# Mutating a minibinder against a bacterial nucleotidyltransferase

An arginine sits on an exposed strand of this bacterial nucleotidyltransferase, with a histidine and a tyrosine as its neighbours on the same face. Against that strand lies an 88-residue minibinder.

Target sequence: MDLFSDELLKLIQTFQKNDVETVLVGGMAVTLHGYHRFTEDVDLFFYPSNENGIKLIKALNEFGYDTSEFNETDFSQALHFRLYEKDSYIDLLNATVGVTPDEIFASATSFFIQGISIKVIHINQLIQNKIALNTSKDTADAEALQKIKARRQ

Starting binder: MKKKIHLMARYQVKVLSRERRDETLEAIERGDIARLRELVPEADGVQPLSGTSREGFVPDAEVRLLAAEEIEPGVFQVDFEIDLNPDQ

The two are predicted to dock like this:
């Protein structure tokens, strides 16, 4: 089952080649933890640092994006941006609610998906994030994930 | 021609005052974050969930509403897209 379009997969691989620190969060992380619902949203959480900003700018330029409005310090402060590729898009963010960047990165685990290894938010942090976001969809995700977690025990 | 990076901001807005409700919903529709903070001055009344910079905006940028959902009575989750170079 393909989670990423070919274009988004190439973009993610470009981030990895440049050592961009990211963790998959959001609806696709829910799918990977075992609650299979349709989502087109790809959400990558990036570590908020100037160093990661340098790597991101380089990777984005390599993939043909205009970074002239940005410098590395923008990526160490709260930032959320979207990249469009044909009929798909990917969101990149470095701040959310219910969990901290350090919690996300310290607990993230790797999954092998479509020929790449990608870090994915731990189910515990995903549940915390979804509870804090609190939309009807997020609440449903949190409940489904809580049932999955209970079955593992 | 290089591809454009789109900035995003997500907020929770507590529309709890009946007196100010219509004006607050209009500010949400316009993407007028500065006005929202005036209309809902409580510390947690306009709560950023994610977004560009701590205060969310660059002068001269265009802000557009992408989505709004009332997640609880009087509490809206709103997604804004921010175009830094709208004429390009």
């Amino acid at each position: 089952m393909d989670l990423f379009s070919d274009e988004l997969l190439k973009l993610i691989q470009t981030f990895q080649k440049n050592d961009v620190e990211t963790v998959l969060v959001g609806g696709m992380a829910v799918t990977l933890h075992g609650y299979h619902r349709f989502t087109e949203d790809v959400d990558l959480f990036f570590y908020p640092s100037n160093e990661n900003g340098i790597k991101l700018i380089k990777a984005l330029n390599e993939f043909g994006y205009d970074t002239s409005e940005f410098n590395e310090t923008d990526f160490s402060q709260a930032l959320h941006f979207r990249l469009y590729e044909k009929d798909s898009y990917i969101d990149l963010l470095n701040a959310t609610v219910g969990v901290t960047p350090d919690e996300i990165f310290a607990s993230a685990t790797s999954f092998f998906i479509q020929g790449i290894s990608i870090k994915v938010i731990h189910i515990n942090q995903l549940i915390q994030n979804k509870i804090a976001l609190n939309t009807s969809k997020d609440t449903a995700d949190a409940e489904a994930l809580q049932k999955i977690k209970a079955r593992r025990q | 021609m290089k591809k454009k990076i789109h900035l995003m901001a997500r907020y929770q807005v507590k529309v709890l005052s009946r007196e100010r409700r219509d004006e607050t919903l209009e500010a949400i529709e316009r993407g007028d974050i500065a006005r929202l903070r005036e209309l809902v001055p409580e510390a947690d009344g306009v709560q950023p969930l994610s977004g560009t910079s701590r205060e969310g905006f660059v002068p001269d940028a265009e802000v557009r509403l992408l989505a709004a959902e009332e997640i609880e009575p009087g509490v809206f989750q709103v997604d804004f897209e921010i175009d830094l170079n709208p004429d390009q």

All structures here are predicted, and each binding outcome is computed from them rather than measured.

At the start, binder H6 and M8 form backbone hydrogen bonds with target R82 and H80, while the binder's N-terminal loop runs along target G64 to D66.

## 1. D22->E and N85->H

Binder D22 lies in the helix without a lasting target contact, and loop residue N85 only grazes target E69. Predicted affinity rises, and both mutations are carried forward.

Neither new side chain holds the target. Elsewhere, binder K2 gains a hydrogen bond to target N61, H6 rests against R82, and R10 meets H80, while binder T52 releases L79 and H80. A small shift in pose may be responsible, but neither mutation can be credited alone.

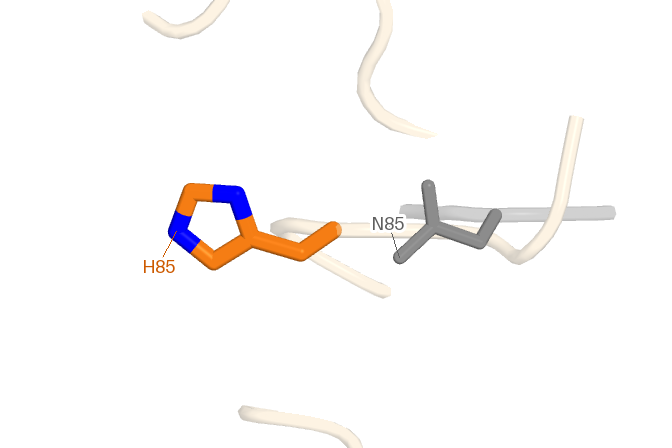
N85->H, with the old binder laid onto the new pose, the old side chain gray and the new orange; no target residue, otherwise blue, is near enough to show. Dashes in these pictures mark polar contacts in a single prediction; a bond that most other predictions lack is treated as absent in the text.

## 2. H6->W, R64->Q and Q77->T

On the binder's strands, H6 lies against target R82 and Y84, R64 sits near the like charge of R82, and Q77 hydrogen-bonds to N134. This mutant's predicted affinity falls sharply.

W6 keeps the histidine's contacts, but Q64 and T77 make none that last, and binder Q12, L49 and S50 lose contacts too. Threonine is probably too short to reach N134, though the tryptophan's bulk could also matter.

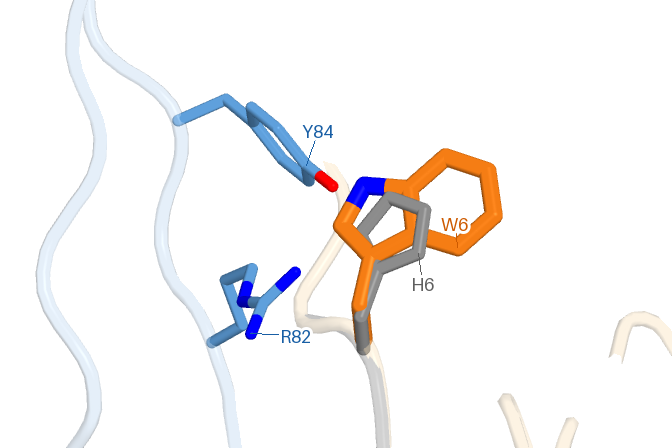
H6->W beside target R82 and Y84.

## 3. K3->E, M8->Q and E81->Q

Binder K3 holds target F63 to D66 and forms a salt bridge with E85. On the strands, M8 covers target H80, F81 and R82, and E81 pairs with R82. The result is a large fall in predicted affinity.

No reliable pose emerges. Plausibly, reversing one charge, removing another and making a nonpolar contact polar add up.

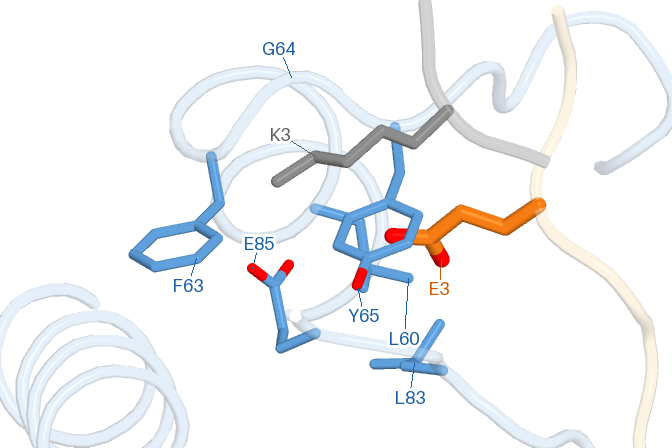
K3->E laid onto the earlier pose, near target F63, G64, Y65 and E85.

## 4. K3->A and L49->F

Binder K3 again gives up the side chain that reaches target E85, while L49, in the second strand, nestles against target V97 and L133. Predicted affinity falls steeply.

The complex cannot be modelled with confidence. Phenylalanine may crowd the leucine's space, but its effect cannot be separated from the alanine's.

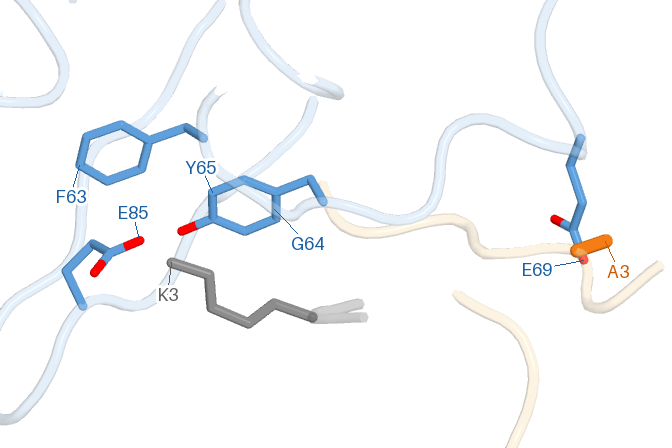
K3->A laid onto the earlier pose, with target F63, G64, Y65, E69 and E85.

## 5. L7->K, S50->D and A67->T

Among these binder strand residues, L7 leans on target F70, S50 hydrogen-bonds to H80, and A67 brushes T135. With the three mutations, predicted affinity falls.

Each replacement keeps those contacts, though binder K3 loses its hydrogen bond to target F63. The contacts explain little; placing charges in partly buried spots may carry a cost.

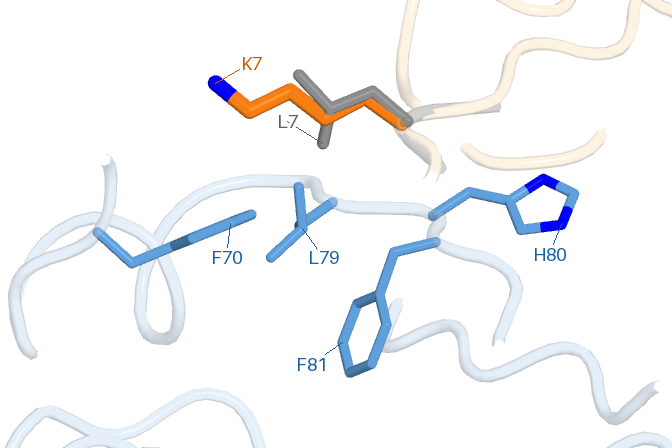
L7->K among target F70, L79, H80 and F81.

## 6. K3->P, R21->Y and H85->N

Binder K3 grips the target loop and E85, whereas helix residue R21 and loop residue H85 have no stable partner. Predicted affinity rises. This becomes the best design so far, with position 85 back to asparagine.

P3 still lies against target G64 and Y65 and keeps a backbone bond to D66, but the salt bridge goes. Binder R64 gains a hydrogen bond to target Y89 and A67 settles against T135, while R10 leaves H80, R82 and D91. Proline may stiffen the loop helpfully, although no mutant isolates it.

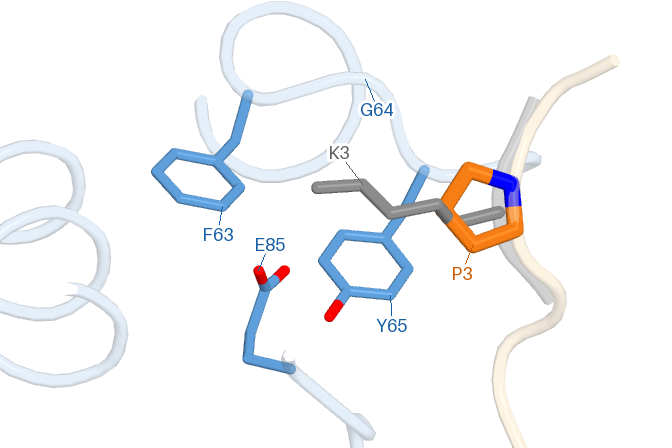
K3->P with target F63, G64, Y65 and E85.

## 7. H6->Q and E81->L

Both binder residues engage target R82: H6 through backbone pairing and packing that extends to Y84, and E81 through a salt bridge. Predicted affinity falls far below that of the best design so far.

The binder's placement becomes uncertain. Leucine cannot balance the arginine's charge and glutamine lacks the histidine's ring, so both may contribute.

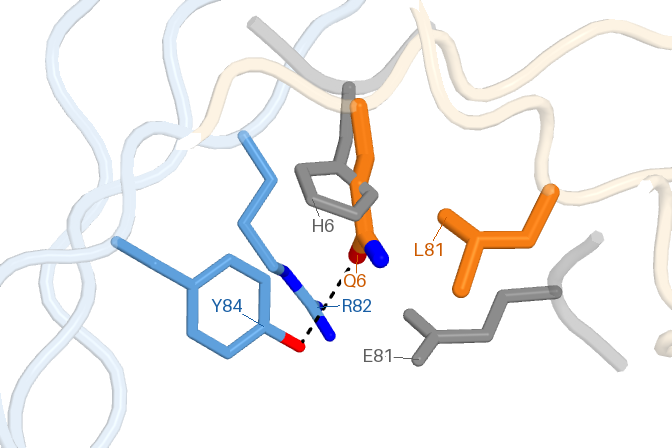
H6->Q and E81->L with target R82 and Y84.

## 8. K2->N, P3->V and H6->I

Binder K2 and P3 line target G64 to D66, and H6 rests on R82 and Y84. A steep fall in predicted affinity follows.

There is no trustworthy pose to inspect. A looser N-terminal loop and the missing ring at position 6 are both possible causes.

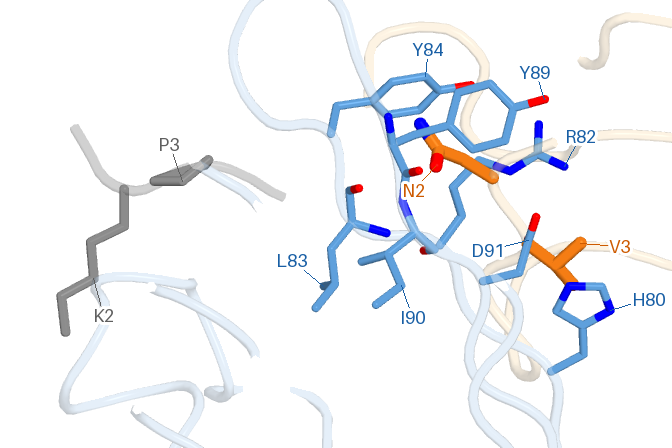
K2->N and P3->V laid onto the earlier pose, with target residues including H80, R82, Y84 and Y89.

## 9. L49->T, Q77->N and D83->F

From the binder's strands, L49 touches target V97, Q77 hydrogen-bonds to the N134 backbone, and D83 skims Y84. Predicted affinity falls heavily.

T49 meets target L133 instead, N77 has no steady partner, and F83 lies against R82. Binder T52 regains target L79 and H80, but binder E81 nears the like charge of D91 and R64 releases Y89. The shorter side chains at 49 and 77 may lose more than the new packing supplies.

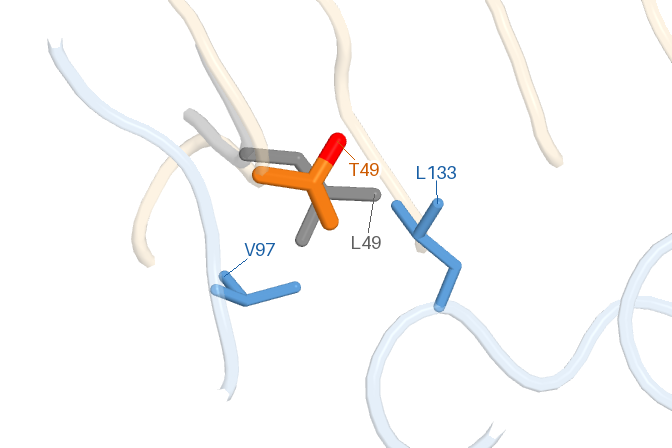
L49->T beside target V97 and L133.

## 10. K14->Q

Binder K14, in the first strand, has no persistent contact with the target. Predicted affinity is essentially unchanged, and the mutation is not kept.

Q14 is equally uninvolved, as expected for a position outside the interface.

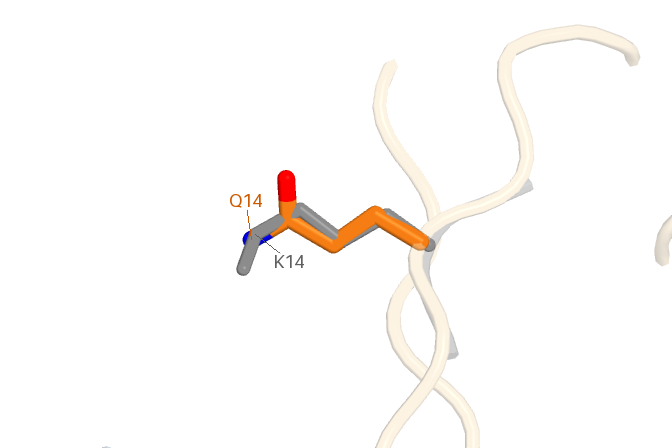
K14->Q, with no target residue near enough to show.

## 11. L7->I, R10->M and R64->M

In the binder's strands, L7 touches target F70, R10 now forms a salt bridge with D138, and R64 hydrogen-bonds to Y89 near R82. Predicted affinity holds about level, so the best design so far stays.

I7 retains target F70, M10 lies against H80, and M64 disengages. Binder I5, Q47 and S53 pick up target L60, V97 and A78, while A67 leaves T135. New packing and reduced repulsion may offset the lost polar bonds.

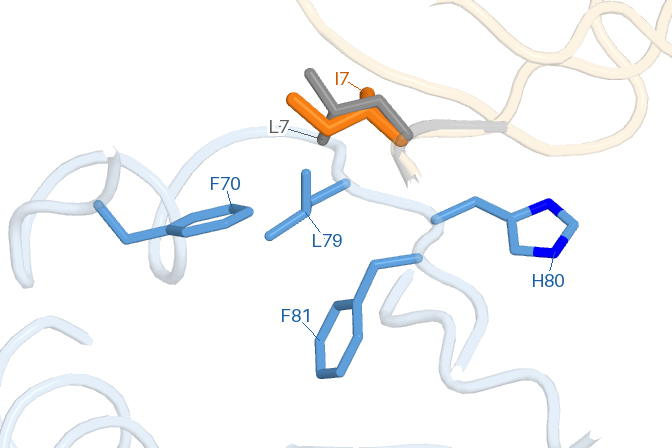
L7->I among target F70, L79, H80 and F81.

## 12. M8->Q and G51->F

Binder M8 spans target H80 to R82, and loop residue G51 lightly touches A78 to H80. Here predicted affinity falls a long way.

No dependable complex is predicted, as with the earlier mutant containing M8->Q. That suggests methionine's nonpolar packing matters, but phenylalanine could also clash where glycine fits.

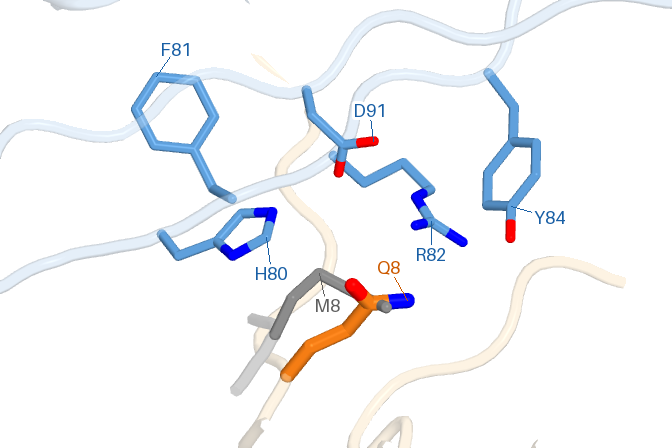
M8->Q laid onto the earlier pose, with target H80, F81, R82, Y84 and D91.

## 13. S50->N and R54->Y

Binder S50 sits against target H80 and hydrogen-bonds to it, while loop residue R54 has no regular partner. Predicted affinity falls markedly.

N50 merely grazes target H80, A95 and T96, and Y54 stays free. Binder E81 gains target Y84, but Q12 and L49 lose L133 and V97. Since the aspartate mutant also fares worse, position 50 may need serine's small size.

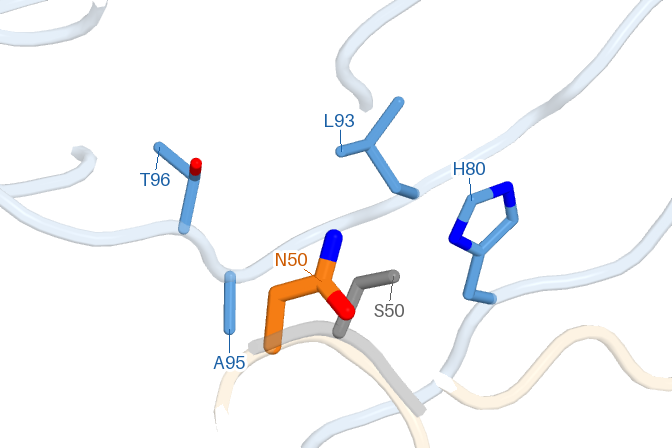
S50->N near target H80, L93, A95 and T96.

## 14. G56->P

Binder G56 lies in a loop and makes no sustained target contact. Predicted affinity rises, and the mutation is kept.

P56 does not engage the target either. Binder R10 returns to target H80 and forms a salt bridge with D91, despite nearby R82, while P3 and A67 release G64 and T135. This single mutation earns the credit, probably acting indirectly by restricting the loop's shape.

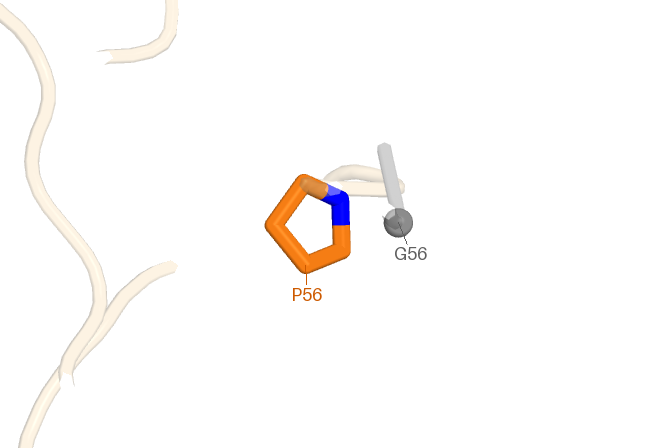
G56->P, with no target residue within drawing range.

## 15. H6->Q

Binder H6 pairs with the backbone of target R82 and rests against Y84. With this mutation alone, predicted affinity falls sharply.

Q6 keeps both interactions, so the contacts do not explain the loss. A compact ring may fit against Y84 better than flexible glutamine, branched isoleucine or bulky tryptophan.

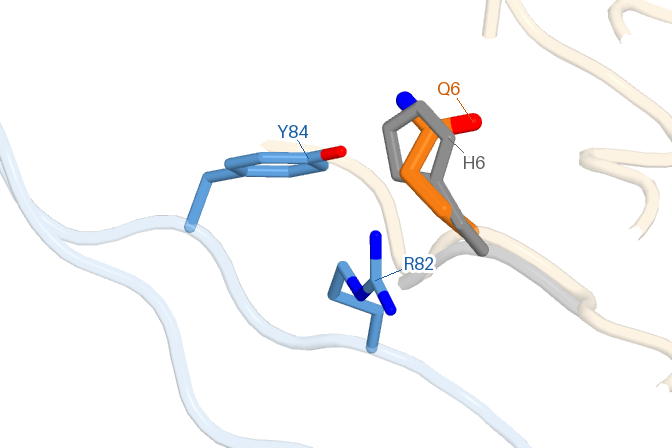
H6->Q beside target R82 and Y84.

## What the predictions favor

Mutant 14 is the best overall. It carries K3->P, R21->Y, D22->E and G56->P, with a confidently modelled interface and predicted affinity far above the start.

Final binder: MKPKIHLMARYQVKVLSRERYEETLEAIERGDIARLRELVPEADGVQPLSGTSREPFVPDAEVRLLAAEEIEPGVFQVDFEIDLNPDQ

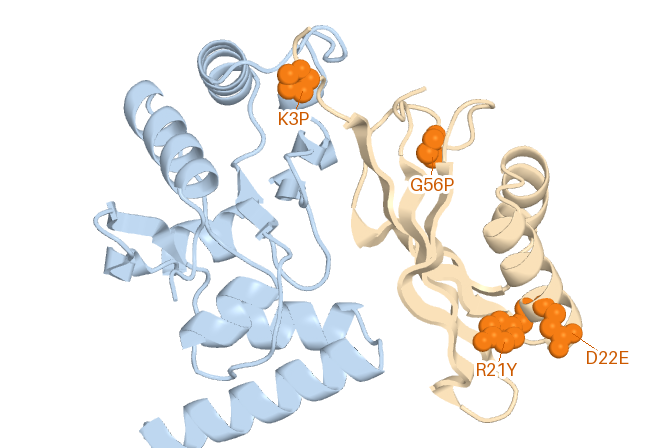
The final complex, with the target pale blue, the binder pale orange and side chains that differ from the start as orange spheres.

The predictions favor a binder strand paired with target H80 to R82, bearing histidine at 6 and probably methionine at 8, with nonpolar residues at 5 and 7 against target F70. Around it, binder E81 and R10 complement target R82 and D91, although R10 appears replaceable.

Combined mutations suggest keeping a small serine at binder position 50 for target H80, leucine at 49 for V97 and L133, and a glutamine at 77 long enough to reach N134. Proline is favored at loop position 56 and fits at 3.

The clearest thing to avoid is replacing binder H6. More tentatively, the predictions disfavor polar or charged side chains at the nonpolar contacts and added bulk at binder positions 49 to 51.